Student: The target is a MarR family DNA-binding transcriptional regulator from Alphaproteobacteria: MGFDHATRRTYLDMMARISARWLRLFENDPDLYSTAYWDLLTTLWAAGGPMRKTEALAAMSAVKSPHTAGKYLDCAVARGYVQETGNPADARSKLVQLSPWLKQRLDAFFDDAVNDMVATADLVRDRRDDSEGEDAA

The starting design is an 86-residue minibinder: DEDNEEEDFKMSKEELIEKFKRKADKLEKVIDENAETAPEILIQRSRFILDLYKFLYEELKKSDKVKELLFTFLLYKRISIDIFEN

Structure prediction before any mutation:
Amino acid sequence: MGFDHATRRTYLDMMARISARWLRLFENDPDLYSTAYWDLLTTLWAAGGPMRKTEALAAMSAVKSPHTAGKYLDCAVARGYVQETGNPADARSKLVQLSPWLKQRLDAFFDDAVNDMVATADLVRDRRDDSEGEDAA
Amino acid sequence: DEDNEEEDFKMSKEELIEKFKRKADKLEKVIDENAETAPEILIQRSRFILDLYKFLYEELKKSDKVKELLFTFLLYKRISIDIFEN
Repeated sequence: MGFDHATRRTYLDMMARISARWLRLFENDPDLYSTAYWDLLTTLWAAGGPMRKTEALAAMSAVKSPHTAGKYLDCAVARGYVQETGNPADARSKLVQLSPWLKQRLDAFFDDAVNDMVATADLVRDRRDDSEGEDAA
Repeated sequence: DEDNEEEDFKMSKEELIEKFKRKADKLEKVIDENAETAPEILIQRSRFILDLYKFLYEELKKSDKVKELLFTFLLYKRISIDIFEN
């Protein structure tokens, strides 16, 4: 199924709003302008709780070096976005999870993103209904 | 050699506009050359990517929020390309 340019632009505009909202969570700090943080933080959010640190590092698919992925995770911990704890089931491994503060903010972020997606879908459907030759002008 | 996000964030506004305009021109030629013979899904995906390149360099001409626009483009490309590949 194909779409016209105006419909594709409507989708692009939605993504720009969602992206801007993401950056505002972090006060538009340019140091955080990396898709590595998107990968890391949304993966931790989706897990809904602690996960192994090695799995969180692997989630940053755009980062080629484990050393560089470690720097992004360390920055997130230092800024209070992510908490690192010992693993009660395996003392040699570490667990990571979102801070409760950031979890609450990401819950709200995704609620807003879902609402925007629904509104955008309604706009796209309305445009198609108009273009099917209905003379409701 | 290989595109990476870190290098793009070091580039000036003017360098990014030229880079993505060049990428758009090259992709448009590939689309035109293959429009009648390639599978339709591949052509649709390529036109979507072309729209992303054009979105980026046109918005860069209008705005001083270079890093925000670049982040938006990179995130959008990541999410949208995954959709096409599934």

Where do they meet?

Tutor: Mostly along the binder's fourth helix, whose Phe71, Leu75 and Ile79 cover a patch that includes the target's Trp22, Leu23 and Trp38. Salt bridges join binder Arg78 to target Asp39 and, from the third helix, binder Asp51 to target Arg8. All structures and binding effects here are computed, and would need experiments to confirm them.

Student: What happens to binding if we go with Glu5Arg/Glu68Trp?

Tutor: It is predicted to get far weaker. Glu5, in the binder's first helix, hydrogen-bonds to the target's Ser34 and Thr35, while Glu68, in the fourth, rests against target Leu23. The candidate cannot be placed reliably on the target, so neither substitution can be singled out. The starting design remains the baseline.

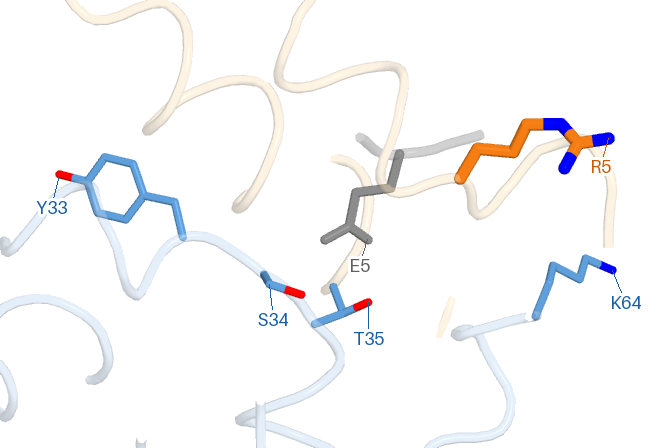
Glu5Arg near target Ser34 and Thr35, with the old side chain gray, the new one orange and target residues blue. The close-ups each come from a single predicted structure, whose polar contacts are dashed; the text follows the consensus of the predictions, so the two can differ.

Student: Does the Tyr76Thr candidate retain less affinity than the baseline?

Tutor: No, it is predicted to hold far more, and it becomes the baseline. On the fourth helix, tyrosine lies against the target's Tyr11, Leu12 and Met15; threonine keeps only Met15. Binder Leu75 gains contact with target Ser19, though binder Arg78 loses its hydrogen bond to target Thr35. Perhaps the large ring crowds this spot and a smaller side chain lets the helix settle.

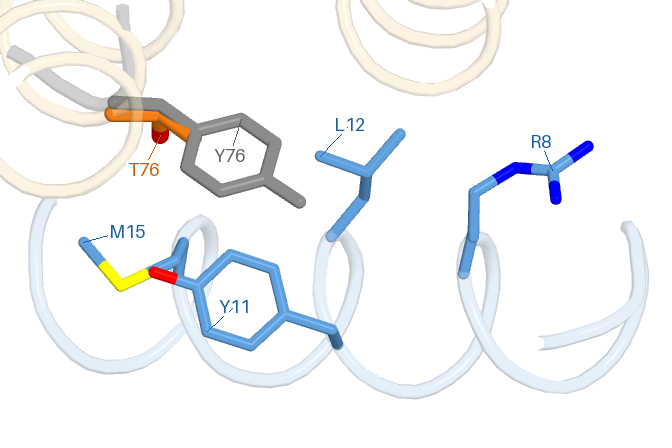
Tyr76Thr beside target Tyr11, Leu12 and Met15.

Student: Arg47His/Glu68Ile would impair recognition of the target. True?

Tutor: True in the prediction, so the baseline stays. Either residue at third-helix position 47 only grazes target Arg8, and isoleucine at 68 meets target Leu23 as glutamate does. The contacts don't explain the loss.

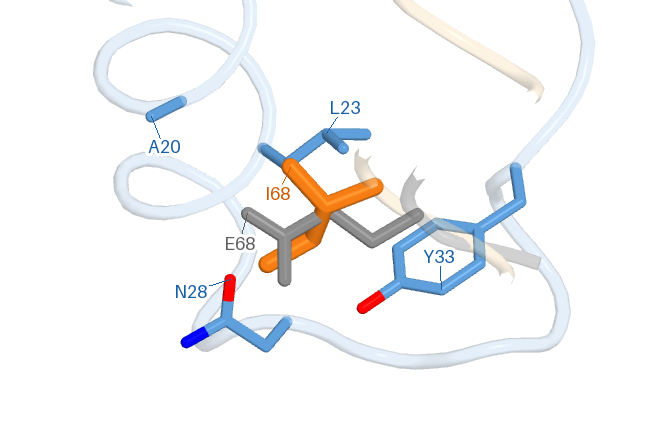
Glu68Ile near target Leu23 and Tyr33.

Student: With Glu5Arg/Thr72Val, would the binder hold on more firmly?

Tutor: No, less firmly by the prediction, and both are dropped. Arg5 gives up glutamate's hydrogen bonds and just brushes target Thr35. On the fourth helix, Val72 keeps contact with the target's Ala16 and Ser19 and adds Ala20, but lacks the hydroxyl that bonds to Ser19. Binder Thr76 picks up a bond to that serine instead. Lost polar contacts may matter, but either substitution could be responsible.

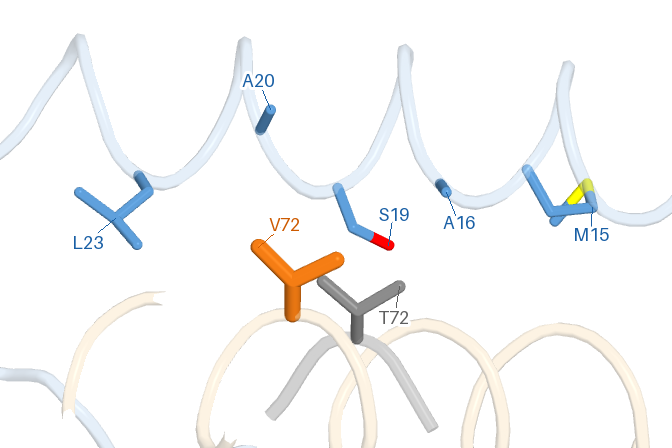
Thr72Val beside target Ala16, Ser19 and Ala20.

Student: What does Asp51Arg/Thr76Phe do to binding?

Tutor: Predicted binding gets far weaker, so neither is kept. In the baseline, Asp51 pairs with target Arg8 and hydrogen-bonds to target His5, while Thr76 touches target Met15. No dependable arrangement emerges for the candidate. Placing a positive charge by that arginine and restoring a ring at 76 are both plausible causes.

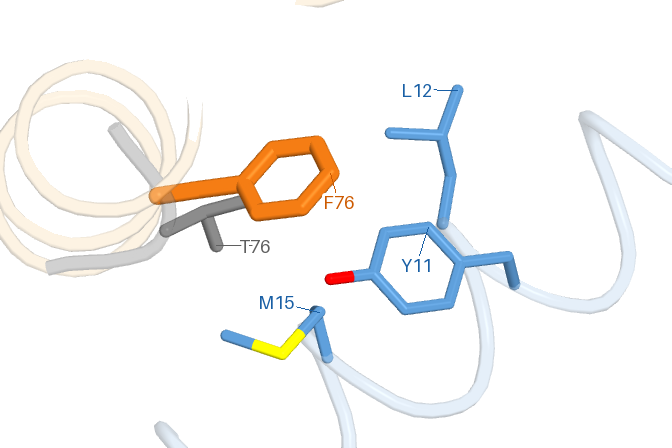
Thr76Phe near target Tyr11, Leu12 and Met15.

Student: Does Glu5Thr/Leu74Val leave less affinity than the baseline has?

Tutor: No, computed affinity is about the same, and the baseline stands. Thr5 loses glutamate's hold on the target's Ser34 and Thr35. Meanwhile the fourth helix engages that threonine more: Val74 sits against it where leucine only skims it, Leu75 reaches it, and Arg78 bonds to it again. The gains may offset the losses.

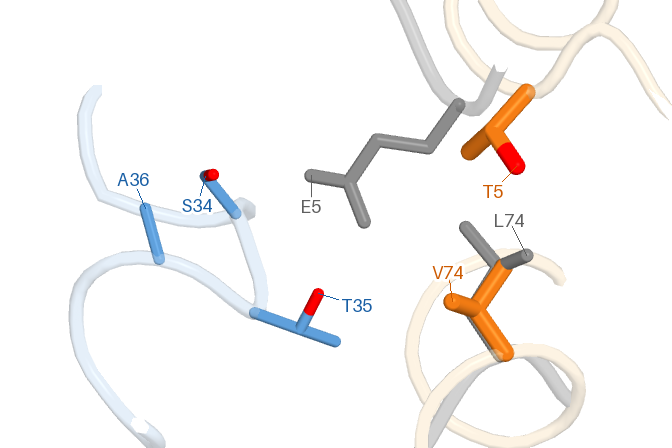
Glu5Thr/Leu74Val near target Ser34, Thr35 and Ala36.

Student: Suppose I say Phe73Tyr impairs recognition. Is that true?

Tutor: Not true; recognition is predicted to improve, and this becomes the baseline. The substitution adds a hydroxyl to a fourth-helix ring, but neither version keeps any contact with the target. An effect on the binder's own fold or surface is conceivable, though the contacts offer no explanation.

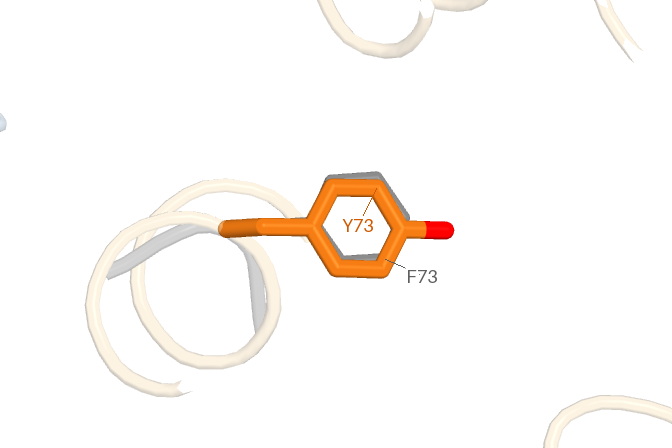
Phe73Tyr, with no target residue close enough to be drawn.

Student: Would Gln44Asp/Ile79Phe give a firmer hold?

Tutor: No, the modelled hold is less firm, so the baseline is unchanged. On the third helix, Asp44 touches target Gly2 as glutamine does and adds a hydrogen bond to its backbone. Phe79 meets the same target residues as isoleucine, Met15 and Trp38. This pair alone cannot tell us which substitution costs more.

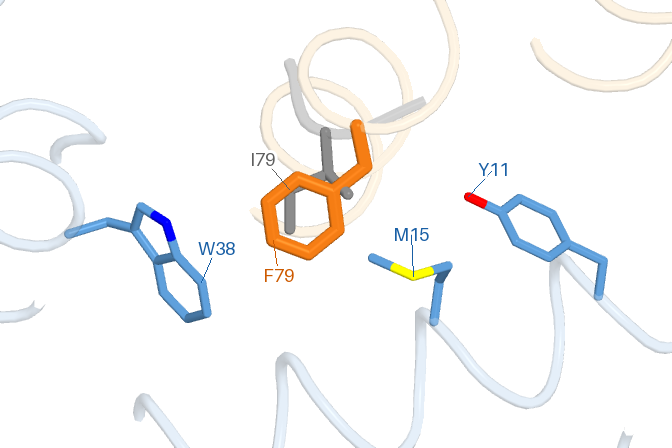
Ile79Phe, from the paired substitution, beside target Tyr11, Met15 and Trp38.

Student: What happens with Ile79Phe alone?

Tutor: Binding is again predicted to weaken, and isoleucine stays. The ring still meets the target's Met15 and Trp38, but binder Ser80 fits less closely against target Tyr11, as does binder Glu5 against target Ser34. Since both side chains are hydrophobic, the likely problem is the ring's size or shape.

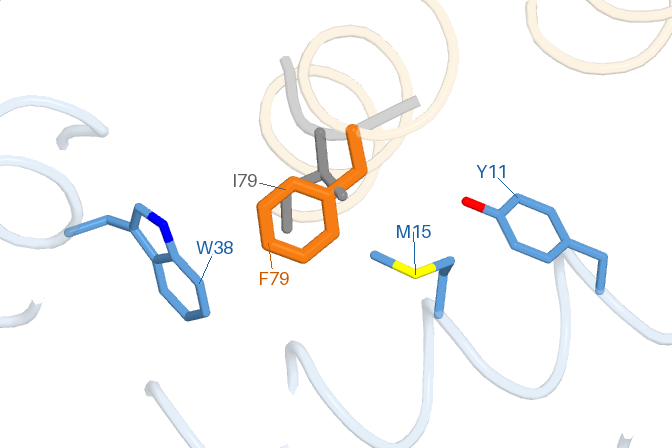
Ile79Phe alone, beside target Tyr11, Met15 and Trp38.

Student: Does Gln44Asp/Ser80Thr retain less affinity than the baseline?

Tutor: No, it is expected to hold more, and both are carried forward. Thr80, on the fourth helix, preserves serine's hydrogen bond and contact with target Tyr11 while adding a methyl group. Asp44 only brushes the target's Gly2 and Phe3, where glutamine rests on Gly2. The third helix also trades contacts: Phe48 gains target Phe3 and Leu52 gains target Leu12, which binder Phe48 and Phe55 release. That reseating may help, but neither substitution can take sole credit.

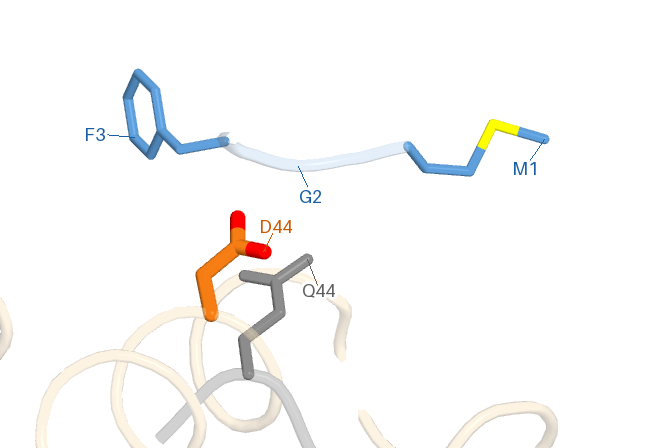
Gln44Asp near target Met1, Gly2 and Phe3.

Student: Glu5Tyr/Leu52Ile would impair recognition. True?

Tutor: Not true; predicted recognition stays steady, and the baseline is kept. Tyr5 loses the hydrogen bonds to the target's Ser34 and Thr35 and merely grazes its Ala62. Ile52 meets target Leu12 just as leucine does, and binder Ile83 gains target Tyr11. This suggests that Glu5's bonds are dispensable.

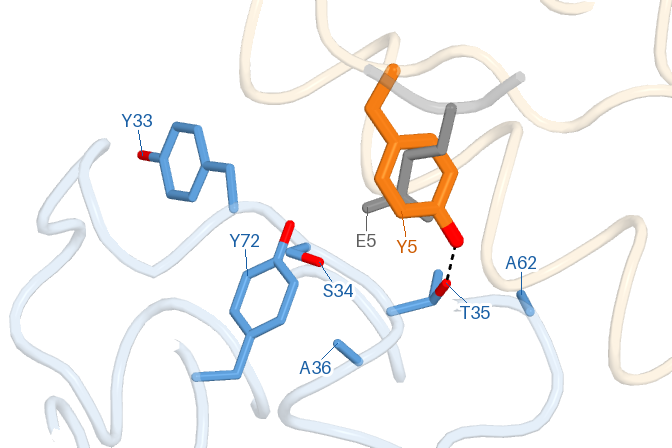
Glu5Tyr near target Ser34, Thr35 and Ala62.

Student: With Asn4Asp, would the binder grip more firmly?

Tutor: No, about as firmly as before in the prediction, so it isn't adopted. This loop asparagine has no lasting target contact, and aspartate comes only lightly against target Lys64. The charges are complementary, but such a glancing encounter probably contributes little.

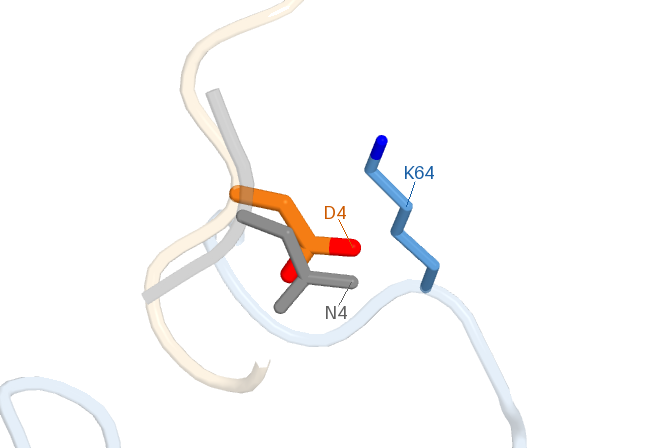
Asn4Asp near target Lys64.

Student: What happens to binding with Phe48Tyr?

Tutor: Nothing really; it is computed to be roughly unchanged, and phenylalanine stays. Both rings lie against the target's Arg8 and Tyr11, but tyrosine loses target Phe3. Its hydroxyl finds no hydrogen bond across the interface, which may be why it brings no advantage.

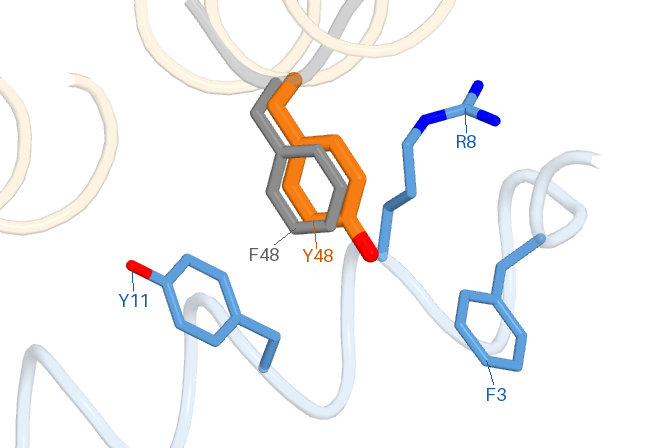
Phe48Tyr beside target Phe3, Arg8 and Tyr11.

Student: Does Asp51Glu/Ile79Val retain less affinity than the baseline?

Tutor: Yes, its predicted affinity is lower, and it is set aside. The longer Glu51 keeps the salt bridge to target Arg8 and bonds to target His5. The shorter Val79 keeps target Met15 but no longer reaches target Trp38, and binder Phe48 slips off the target's Phe3 and Arg8. Poorer nonpolar fit could outweigh the polar gains, though the two substitutions aren't separated.

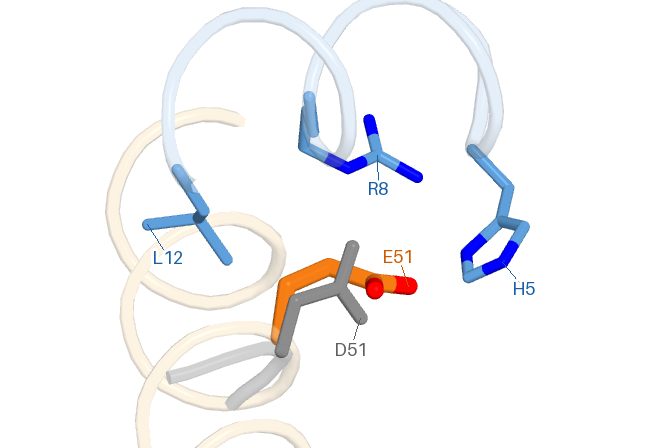
Asp51Glu near target His5, Arg8 and Leu12.

Student: On the present baseline, Asp51Arg/Thr76Phe would impair recognition. True?

Tutor: True, and the predicted loss is again large, so the baseline holds. Asp51's salt bridge to target Arg8 and Thr76's contact with target Met15 give way to a complex with no trustworthy placement. Charge repulsion, crowding or both remain reasonable suspects.

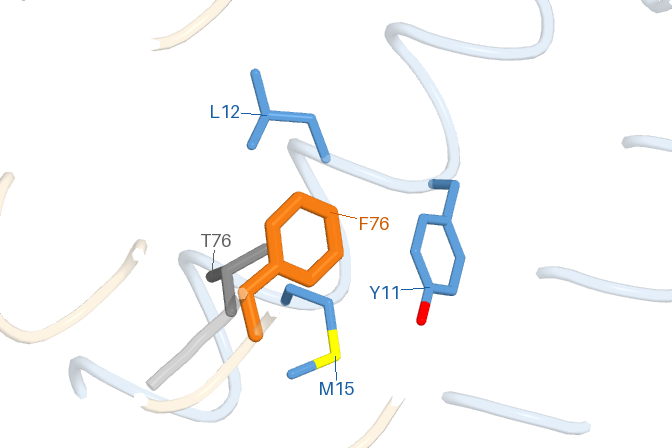
Thr76Phe beside target Tyr11, Leu12 and Met15.

Student: Would Phe9Leu/Leu74Phe make the binder hold more firmly?

Tutor: Yes, more firmly according to the prediction, and it becomes the baseline. On the first helix, Leu9 gives up phenylalanine's contact with target Tyr33. Phe74, like leucine, only skims target Thr35. Binder Glu6 gains a hydrogen bond to target Tyr72, while other contacts disappear, including binder Phe71's with target Tyr33. These changes don't clearly explain the gain or assign it to either substitution.

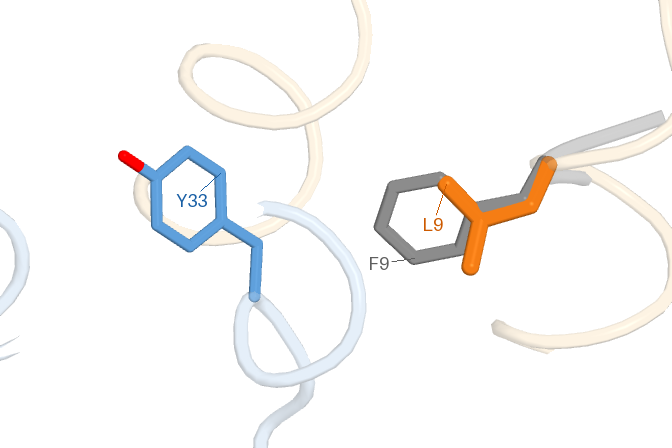
Phe9Leu near target Tyr33.

Student: What happens if we go with Lys65Asn?

Tutor: Predicted binding gets weaker, so lysine stays. Neither residue at this loop position has a stable contact with the target, yet binder Glu6 loses its bond to target Tyr72. Any effect is presumably indirect, through loop shape or charge.

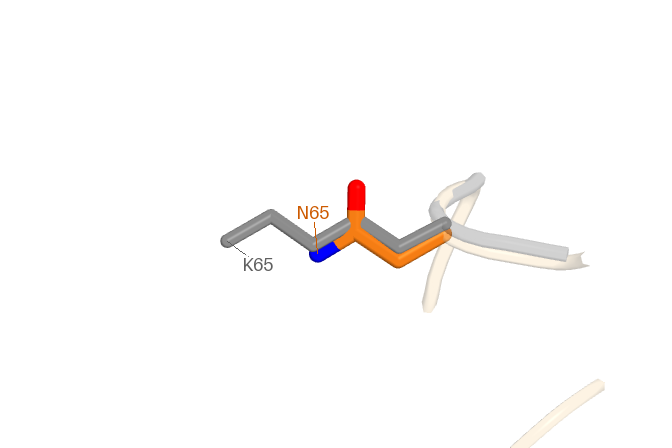
Lys65Asn, with no target residue near enough to be drawn.

Student: Which design comes out best overall?

Tutor: The one carrying Phe9Leu/Gln44Asp/Phe73Tyr/Leu74Phe/Tyr76Thr/Ser80Thr. It is predicted to bind far better than the start, with a confidently modelled interface. Its sequence is: DEDNEEEDLKMSKEELIEKFKRKADKLEKVIDENAETAPEILIDRSRFILDLYKFLYEELKKSDKVKELLFTYFLTKRITIDIFEN

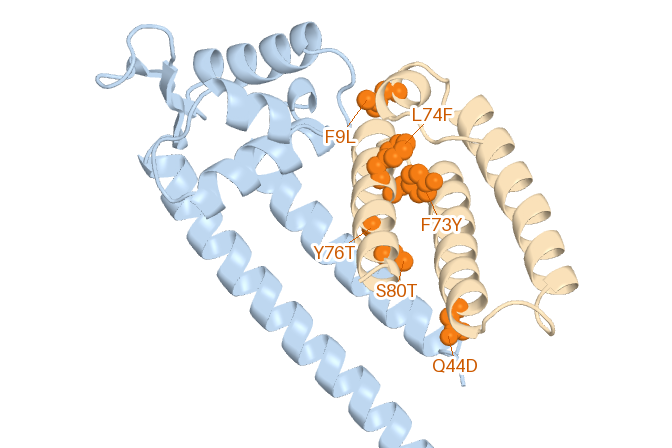
The whole final complex, with the target pale blue, the binder pale orange and side chains that differ from the start as orange spheres.

Student: So what does this target want from a binder?

Tutor: The predictions favor a hydrophobic face on the fourth helix: Phe71 against the target's Trp22, Leu23 and Trp38, Leu75 against its Trp38, and Ile79 against its Met15. Small side chains complete that face, with Thr72 by the target's Ala16 and Ser19, Thr80 offering a hydroxyl to its Tyr11, and Thr76, the clearest single gain, by its Met15.

On the third helix, they favor an aromatic ring at 48 against the target's Arg8 and Tyr11, and an aliphatic residue at 52 against its Leu12. Complementary charges flank the patch, with binder Asp51 facing target Arg8 and binder Arg78 facing target Asp39.

They disfavor phenylalanine at binder position 79, tyrosine at 76 and asparagine at 65. Arginine at 5, valine at 79 and Asp51Arg/Thr76Phe also warrant caution, though that evidence comes only from pairs. Matching size and charge appears to matter more than adding contacts, and positions away from the interface, such as 73, can still shift predicted binding.